# Reading mutations at a nanobody interface with a DUF7344 protein

The target is a DUF7344 domain-containing protein from Natrialbaceae: MVVWSTVEALVAIVAAVDETVVHALHSAGALAHTARRRALSILLEREPVGRERLAALLAADEAVPHDDAERIELTLHHEHLPRLEAELFVEYDHRSGDVVLWKEPDAVRESLESV

The binder starts as this nanobody: QVQLQESGGGLVQAGGSLRLSCAASGNTSSLYLMGWYRQAPGKERELVASISSLGRTKYADSVKGRFTISRDNAKNTVYLQMNSLKPEDTAVYYCAAITLKNANGYRRGPGYMDYWGQGTQVTVSS

Predicted complex (target, then binder):
Amino acid sequence: MVVWSTVEALVAIVAAVDETVVHALHSAGALAHTARRRALSILLEREPVGRERLAALLAADEAVPHDDAERIELTLHHEHLPRLEAELFVEYDHRSGDVVLWKEPDAVRESLESV
Amino acid sequence: QVQLQESGGGLVQAGGSLRLSCAASGNTSSLYLMGWYRQAPGKERELVASISSLGRTKYADSVKGRFTISRDNAKNTVYLQMNSLKPEDTAVYYCAAITLKNANGYRRGPGYMDYWGQGTQVTVSS
């Protein structure tokens, strides 16, 4: 009986789980806010979308707590789009306001379904 | 309309390097992504590398670590630096571009790109 080979197998499993858990936590953090999830759903249907139009669509979205589109636009610019961009869900041009998906649509759908 | 002109192709021995250039002219402000595809005889055209207007890049697995795509916005030119060339890199290399309006098309394959160059031959001898 080789105890060392068993330990090596357990270490490999834990390492693989650790990498998967880290990726899942980063994705879950980026998708923890309803506005970010709804923004990705909108982009899946109609990328590219400008920041102003995205805010208007979110203001009209019944899943998003009602707020003024101008306030939503500021929060998109300062918080939500940067968070989505940091996890490579989107590419956001701060100057033009254009937003496109960067991850493959199927990967985005999978992430949204796991939340 | 956008016109794409490739240059820099040629014959090189295995292990060598080449640098491809693709100059874009016309209504280039509409472009979101430019990139390089290649097609070897009898094979399908495949993505080699792409770069977005914000500088984010993608590479085919077969060229990662050997090829580098870069962009000079002032010249509207995209470059492909190809190092450590192998005979299997032999192909016609095509510059391609897609507009922001069709941004999702680049993930669907070469048939969804908006503009193509004429192609430049790269031949790597053993």

Residues are numbered sequentially along each chain, without an antibody numbering scheme. Every structure and every verdict on binding here comes from computation, and none from experiment.

The site is an acidic stretch of strands and loops, where the target's E47, E85, E91, D93, D98 and E104 lie among the nonpolar surfaces of P48, V100, W102 and P105. The nanobody meets it with all three binding loops: Y32 in CDR1; S52, L54, R56 and K58 in CDR2; and L100, N104 and R107 in CDR3. Each step mutates the working design, meaning the best nanobody so far, and is judged against it.

## Step 1: T28I, G105S and Y106R

What happens when T28I in CDR1 joins G105S and Y106R in CDR3? The trio is predicted to weaken binding. The binder's T28 and G105 have no lasting contact with the target, and its Y106 only grazes target W102. The variant cannot be placed reliably, so the contacts do not reveal which mutation is responsible.

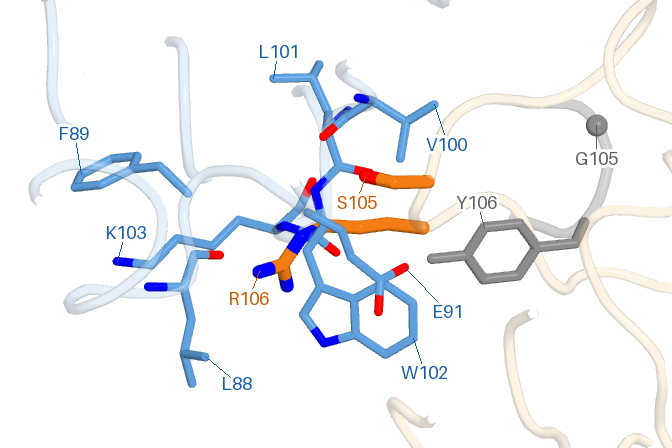
Y106R and G105S are overlaid on the earlier pose near target L101, W102 and K103, with old side chains gray, new ones orange and target residues blue. Only one of the repeated predictions is pictured each time, with dashes for its possible hydrogen bonds; only those that persist from model to model count as bonds in the text.

## Step 2: G109D

How does G109D, in CDR3, fare alone? It is disfavored by the calculation. The glycine has no steady partner on the target, and the variant's pose is uncertain. Lost flexibility or added negative charge might matter in this setting, but no contact explains the result.

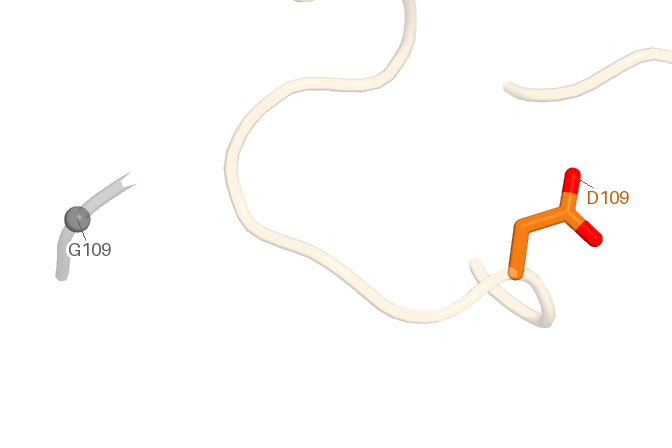
G109D is laid onto the earlier pose, with no target residue near enough to draw.

## Step 3: R56I

Does a hydrophobic side chain suit CDR2, as in R56I? This variant is inferior by the score. The arginine forms salt bridges with target E85 and E91 and rests against W102. Isoleucine cannot pair with either acid, which may be why no dependable pose emerges.

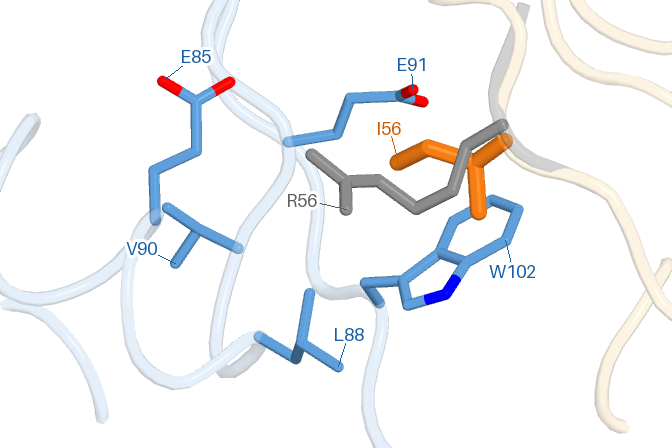
R56I is superimposed on the earlier pose beside target E85, E91 and W102.

## Step 4: S52D

What does S52D do in the same loop? It is predicted to weaken binding. The serine hydrogen bonds to target E91 and sits against W102. The variant has no clear placement, but aspartate would presumably bring a negative charge up to a glutamate that repels it.

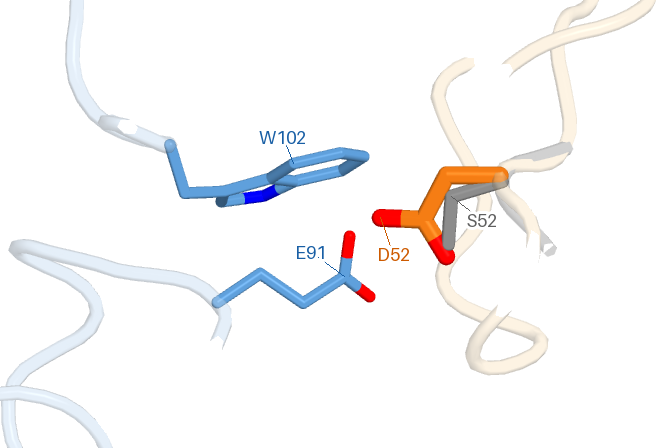
S52D is shown on the earlier pose with target E91 and W102.

## Step 5: G105S, Y106R and G109D

How do G105S, Y106R and G109D behave together? The calculation disfavors the combination. Of the original CDR3 residues, only the tyrosine reaches the target, brushing its W102. With no trustworthy model of the new complex, the cause stays open.

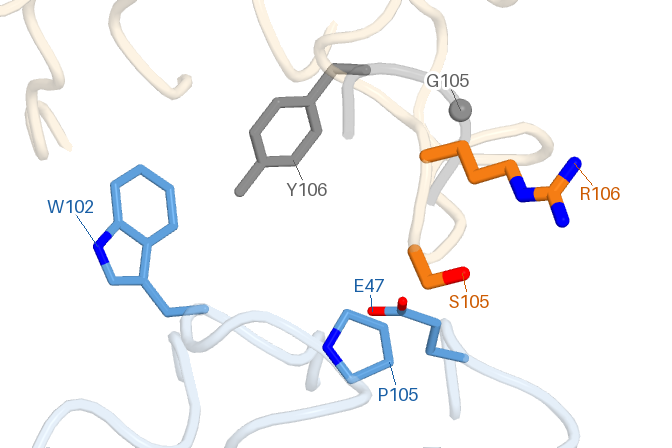
Y106R and G105S are overlaid on the earlier pose near target E47, W102 and P105.

## Step 6: G105S, Y106R and M113F

What if G105S and Y106R come with M113F instead? The result is inferior by the score. Like G105, the binder's M113 makes no persistent target contact, so the only direct interaction at stake is the tyrosine's light touch on target W102. The variant's placement is doubtful, and the loss goes unexplained.

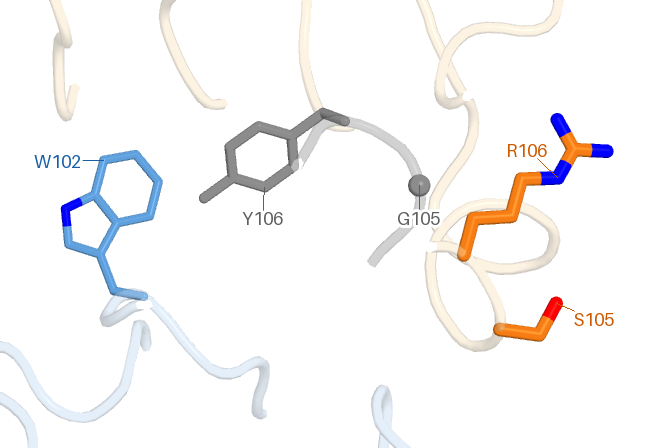
Y106R and G105S appear on the earlier pose next to target W102.

## Step 7: Y32I

Can CDR1 trade its aromatic ring for a branched chain through Y32I? The trade is predicted to weaken binding. Tyrosine does two jobs, hydrogen bonding to target E91 and lying against V100. Isoleucine is shorter and has no hydroxyl, so it probably gives up at least the polar link, though no reliable pose confirms this.

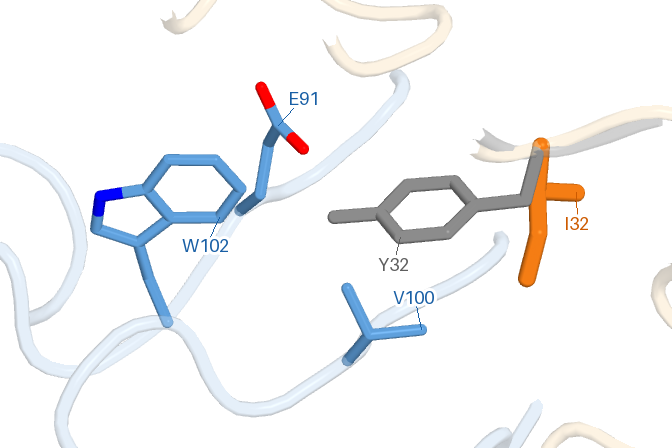
Y32I is laid onto the earlier pose among target E91, V100 and W102.

## Step 8: R56G

What follows when R56G removes a side chain altogether? The mutation is disfavored by the calculation. Glycine has nothing to replace the salt bridges to target E85 and E91 or the side-chain packing on W102. That loss plausibly explains why the complex becomes uncertain.

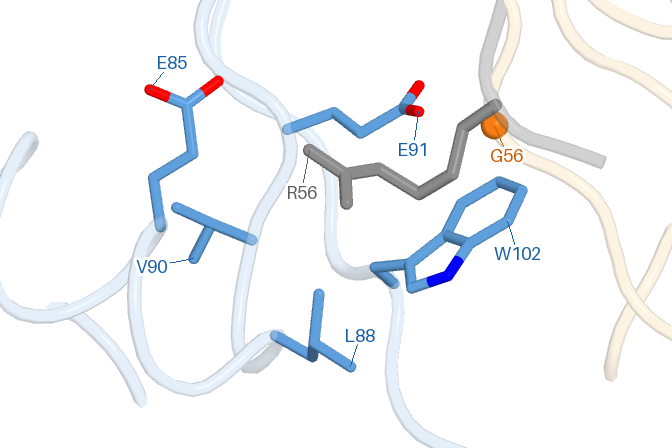
R56G is shown with target E85, E91 and W102.

## Step 9: Y32L, S52K and L54M

How does the nanobody respond to Y32L, S52K and L54M at once? The set is inferior by the score. All three original residues meet target E91, the tyrosine and serine through hydrogen bonds and the leucine through packing that extends to D93. Lysine could complement an acid in principle, but it is much larger than serine. Without a credible pose, crowding and lost hydrogen bonds remain guesses.

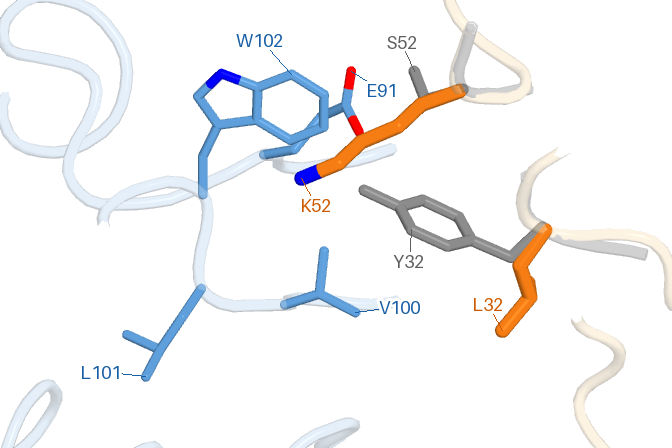
S52K and Y32L are superimposed on the earlier pose near target E91, V100 and W102.

## Step 10: R56S, L100F and Y106G

What comes of combining R56S with L100F and Y106G? Together they are predicted to weaken binding, so the starting nanobody remains the working design. They replace the arginine that bridges target E85 and E91, the leucine that lies against target P48 and D98, and the tyrosine that skims target W102. No convincing pose results, and their effects cannot be separated.

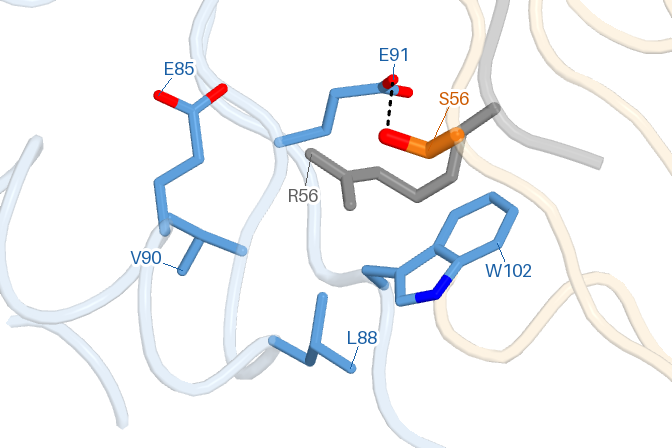
R56S is drawn beside target E85, E91 and W102.

## Step 11: K58D, G105S and G109D

What happens when K58D in CDR2 accompanies G105S and G109D? The combination is strongly favored by the calculation, and all three mutations enter the working design.

The lysine lies against target W102, hydrogen bonds to its backbone and forms a salt bridge with target E104, whereas the aspartate merely grazes W102. The new S105 packs against target W102 and hydrogen bonds to the backbone of target K103, where glycine had no steady contact. The binder's D109 has no regular partner.

Other contacts shift too. The binder's Y106 settles on target P105, and its R107 gains packing and a backbone hydrogen bond at target W102 while giving up a salt bridge to E47 and packing on E104. The binder's R56 loses its bridge to target E85. A closer CDR3 fit around the tryptophan seems to outweigh the lost salt bridges, but no single mutation can take the credit.

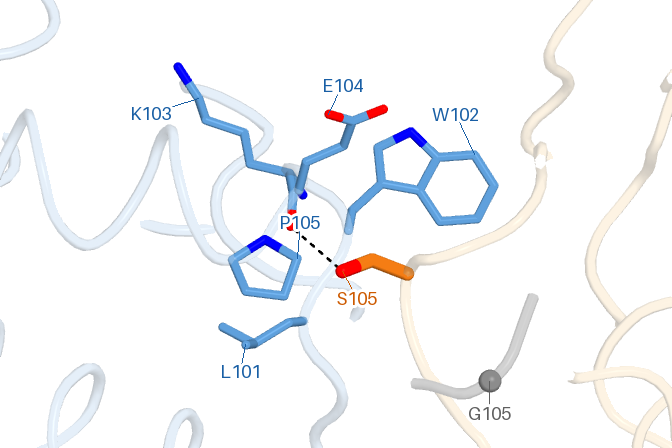
G105S is shown with the old binder laid onto the new pose, near target W102, K103 and P105.

## Step 12: L54V

Does it matter if L54V shortens a CDR2 side chain by one carbon? The variant is far inferior by the score. Leucine packs against target E91 and D93, a reminder that charged residues also offer surface to rest on. Valine branches closer to the backbone and may not reach them, although its pose is too uncertain to tell.

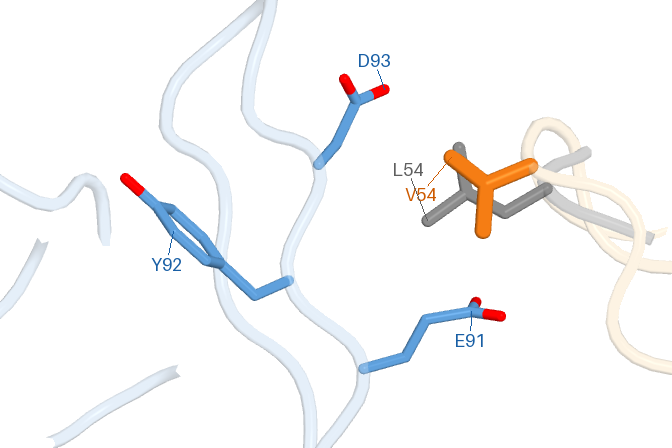
L54V is shown beside target E91, Y92 and D93.

## Step 13: R56V

How does R56V fare in the current working design? It is predicted to weaken binding sharply. Here the arginine still forms a salt bridge with target E91 and leans on W102, while the valine variant finds no reliable placement. As with isoleucine, a branched nonpolar group seems a poor neighbor for the acid.

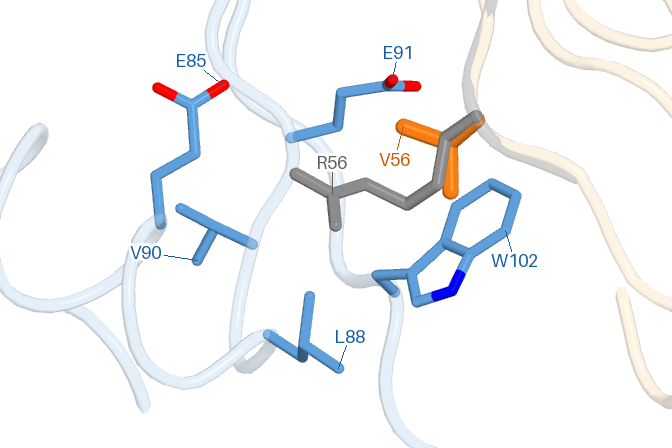
R56V is overlaid on the earlier pose near target E85, E91 and W102.

## Step 14: Y106R

What does Y106R do on its own? It is predicted to strengthen binding and joins the working design. Arginine keeps the tyrosine's packing on target P105 but also approaches the like charge of target R109, so the local contacts do not explain the gain. Added positive charge may suit the acidic target overall. The same mutation belongs to the disfavored sets of steps 1, 5 and 6, which shows how little a group's result says about one member in another setting.

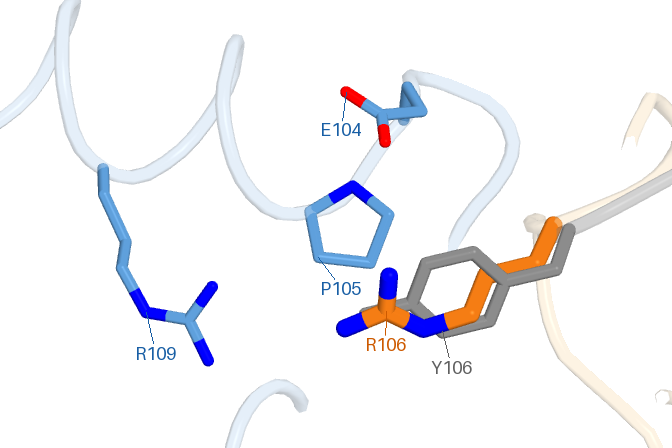
Y106R is drawn with target E104, P105 and R109.

## Step 15: S52Y, R56K and N104H

What is the effect of S52Y, R56K and N104H together? The calculation heavily disfavors them. In the working design, S52 hydrogen bonds to target E91 and touches W102, R56 now only packs on that tryptophan, and N104 brushes target E47 and L101. Tyrosine may be too bulky for the serine's place, but the variant lacks a dependable pose and any of the three could contribute.

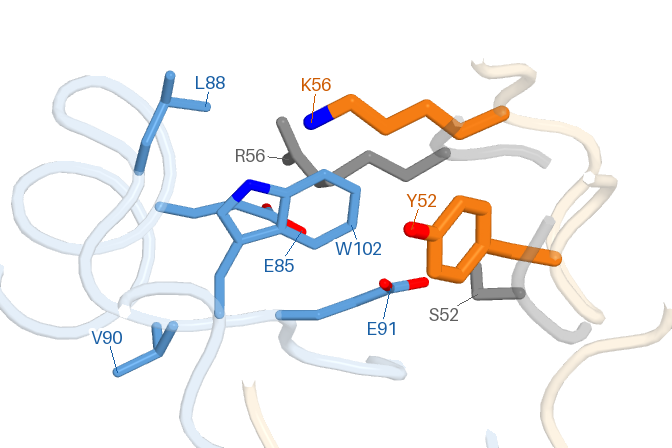
R56K and S52Y are shown near target E85, E91 and W102.

## Step 16: S105V

Can CDR3 take a more hydrophobic residue through S105V? The variant is far inferior by the score. Serine nestles against target L101 and W102 and hydrogen bonds to the backbone of K103. Valine loses all of this and only skims target E47 and P105, while the binder's A103 comes away from target V100. The snug fit appears to need a small, polar side chain.

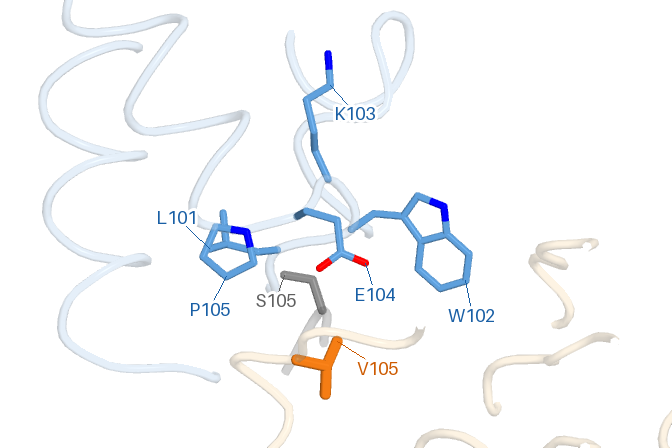
S105V is shown alongside target L101, W102, K103 and P105.

## Step 17: R56S

How does R56S behave without companions? It is disfavored by the calculation and is not kept. Serine preserves the packing on target W102 and adds a hydrogen bond to E91. Meanwhile the binder's N104 and S105 engage target E47, but S105 loses its hold on target W102 and the K103 backbone, and the binder's A103 leaves target V100. The new bonds apparently do not repay this disturbance of CDR3.

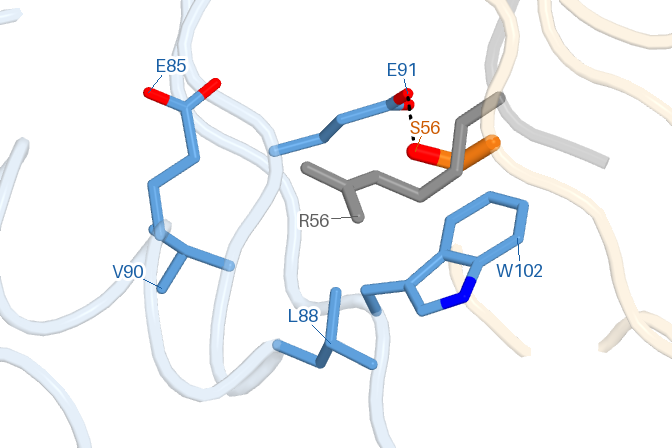
R56S is pictured with target E85, E91 and W102.

## The design with K58D, G105S, Y106R and G109D

The best design overall is the one reached in step 14: QVQLQESGGGLVQAGGSLRLSCAASGNTSSLYLMGWYRQAPGKERELVASISSLGRTDYADSVKGRFTISRDNAKNTVYLQMNSLKPEDTAVYYCAAITLKNANSRRRDPGYMDYWGQGTQVTVSS

It is far superior to the start by the score, although its predicted interface carries only moderate confidence.

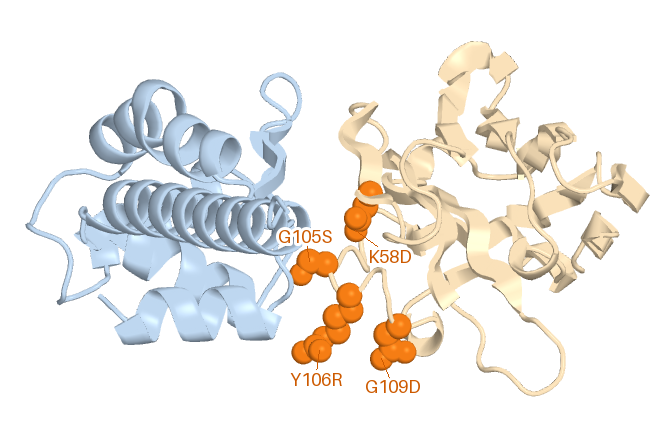
The whole final complex shows the target in pale blue and the binder in pale orange, with the side chains from K58D, G105S, Y106R and G109D as orange spheres.

The predictions favor a binder organized around target E91 and W102. At the glutamate, they favor hydroxyl-bearing side chains at binder positions 32 and 52, tyrosine and serine respectively, with leucine's reach at 54. The tryptophan is covered by the binder's L33, S52, R56, S105 and R107. Arginine is preferred at 56 over every replacement tried, even where it makes no salt bridge.

In CDR3, the predictions favor a small hydrogen-bonding serine at 105 and arginine over tyrosine at 106, while L100 and A103 supply packing against target P48, D98 and V100. The aspartates at binder positions 58 and 109 are supported only as part of a set with S105.

The changes to avoid, by these calculations, are an acid at binder position 52, an aliphatic residue at 32, a shorter chain at 54, and branched nonpolar residues at 56 or 105. Acidic as this target is, close packing and hydrogen bonds to its backbone appear to count for more than keeping every salt bridge.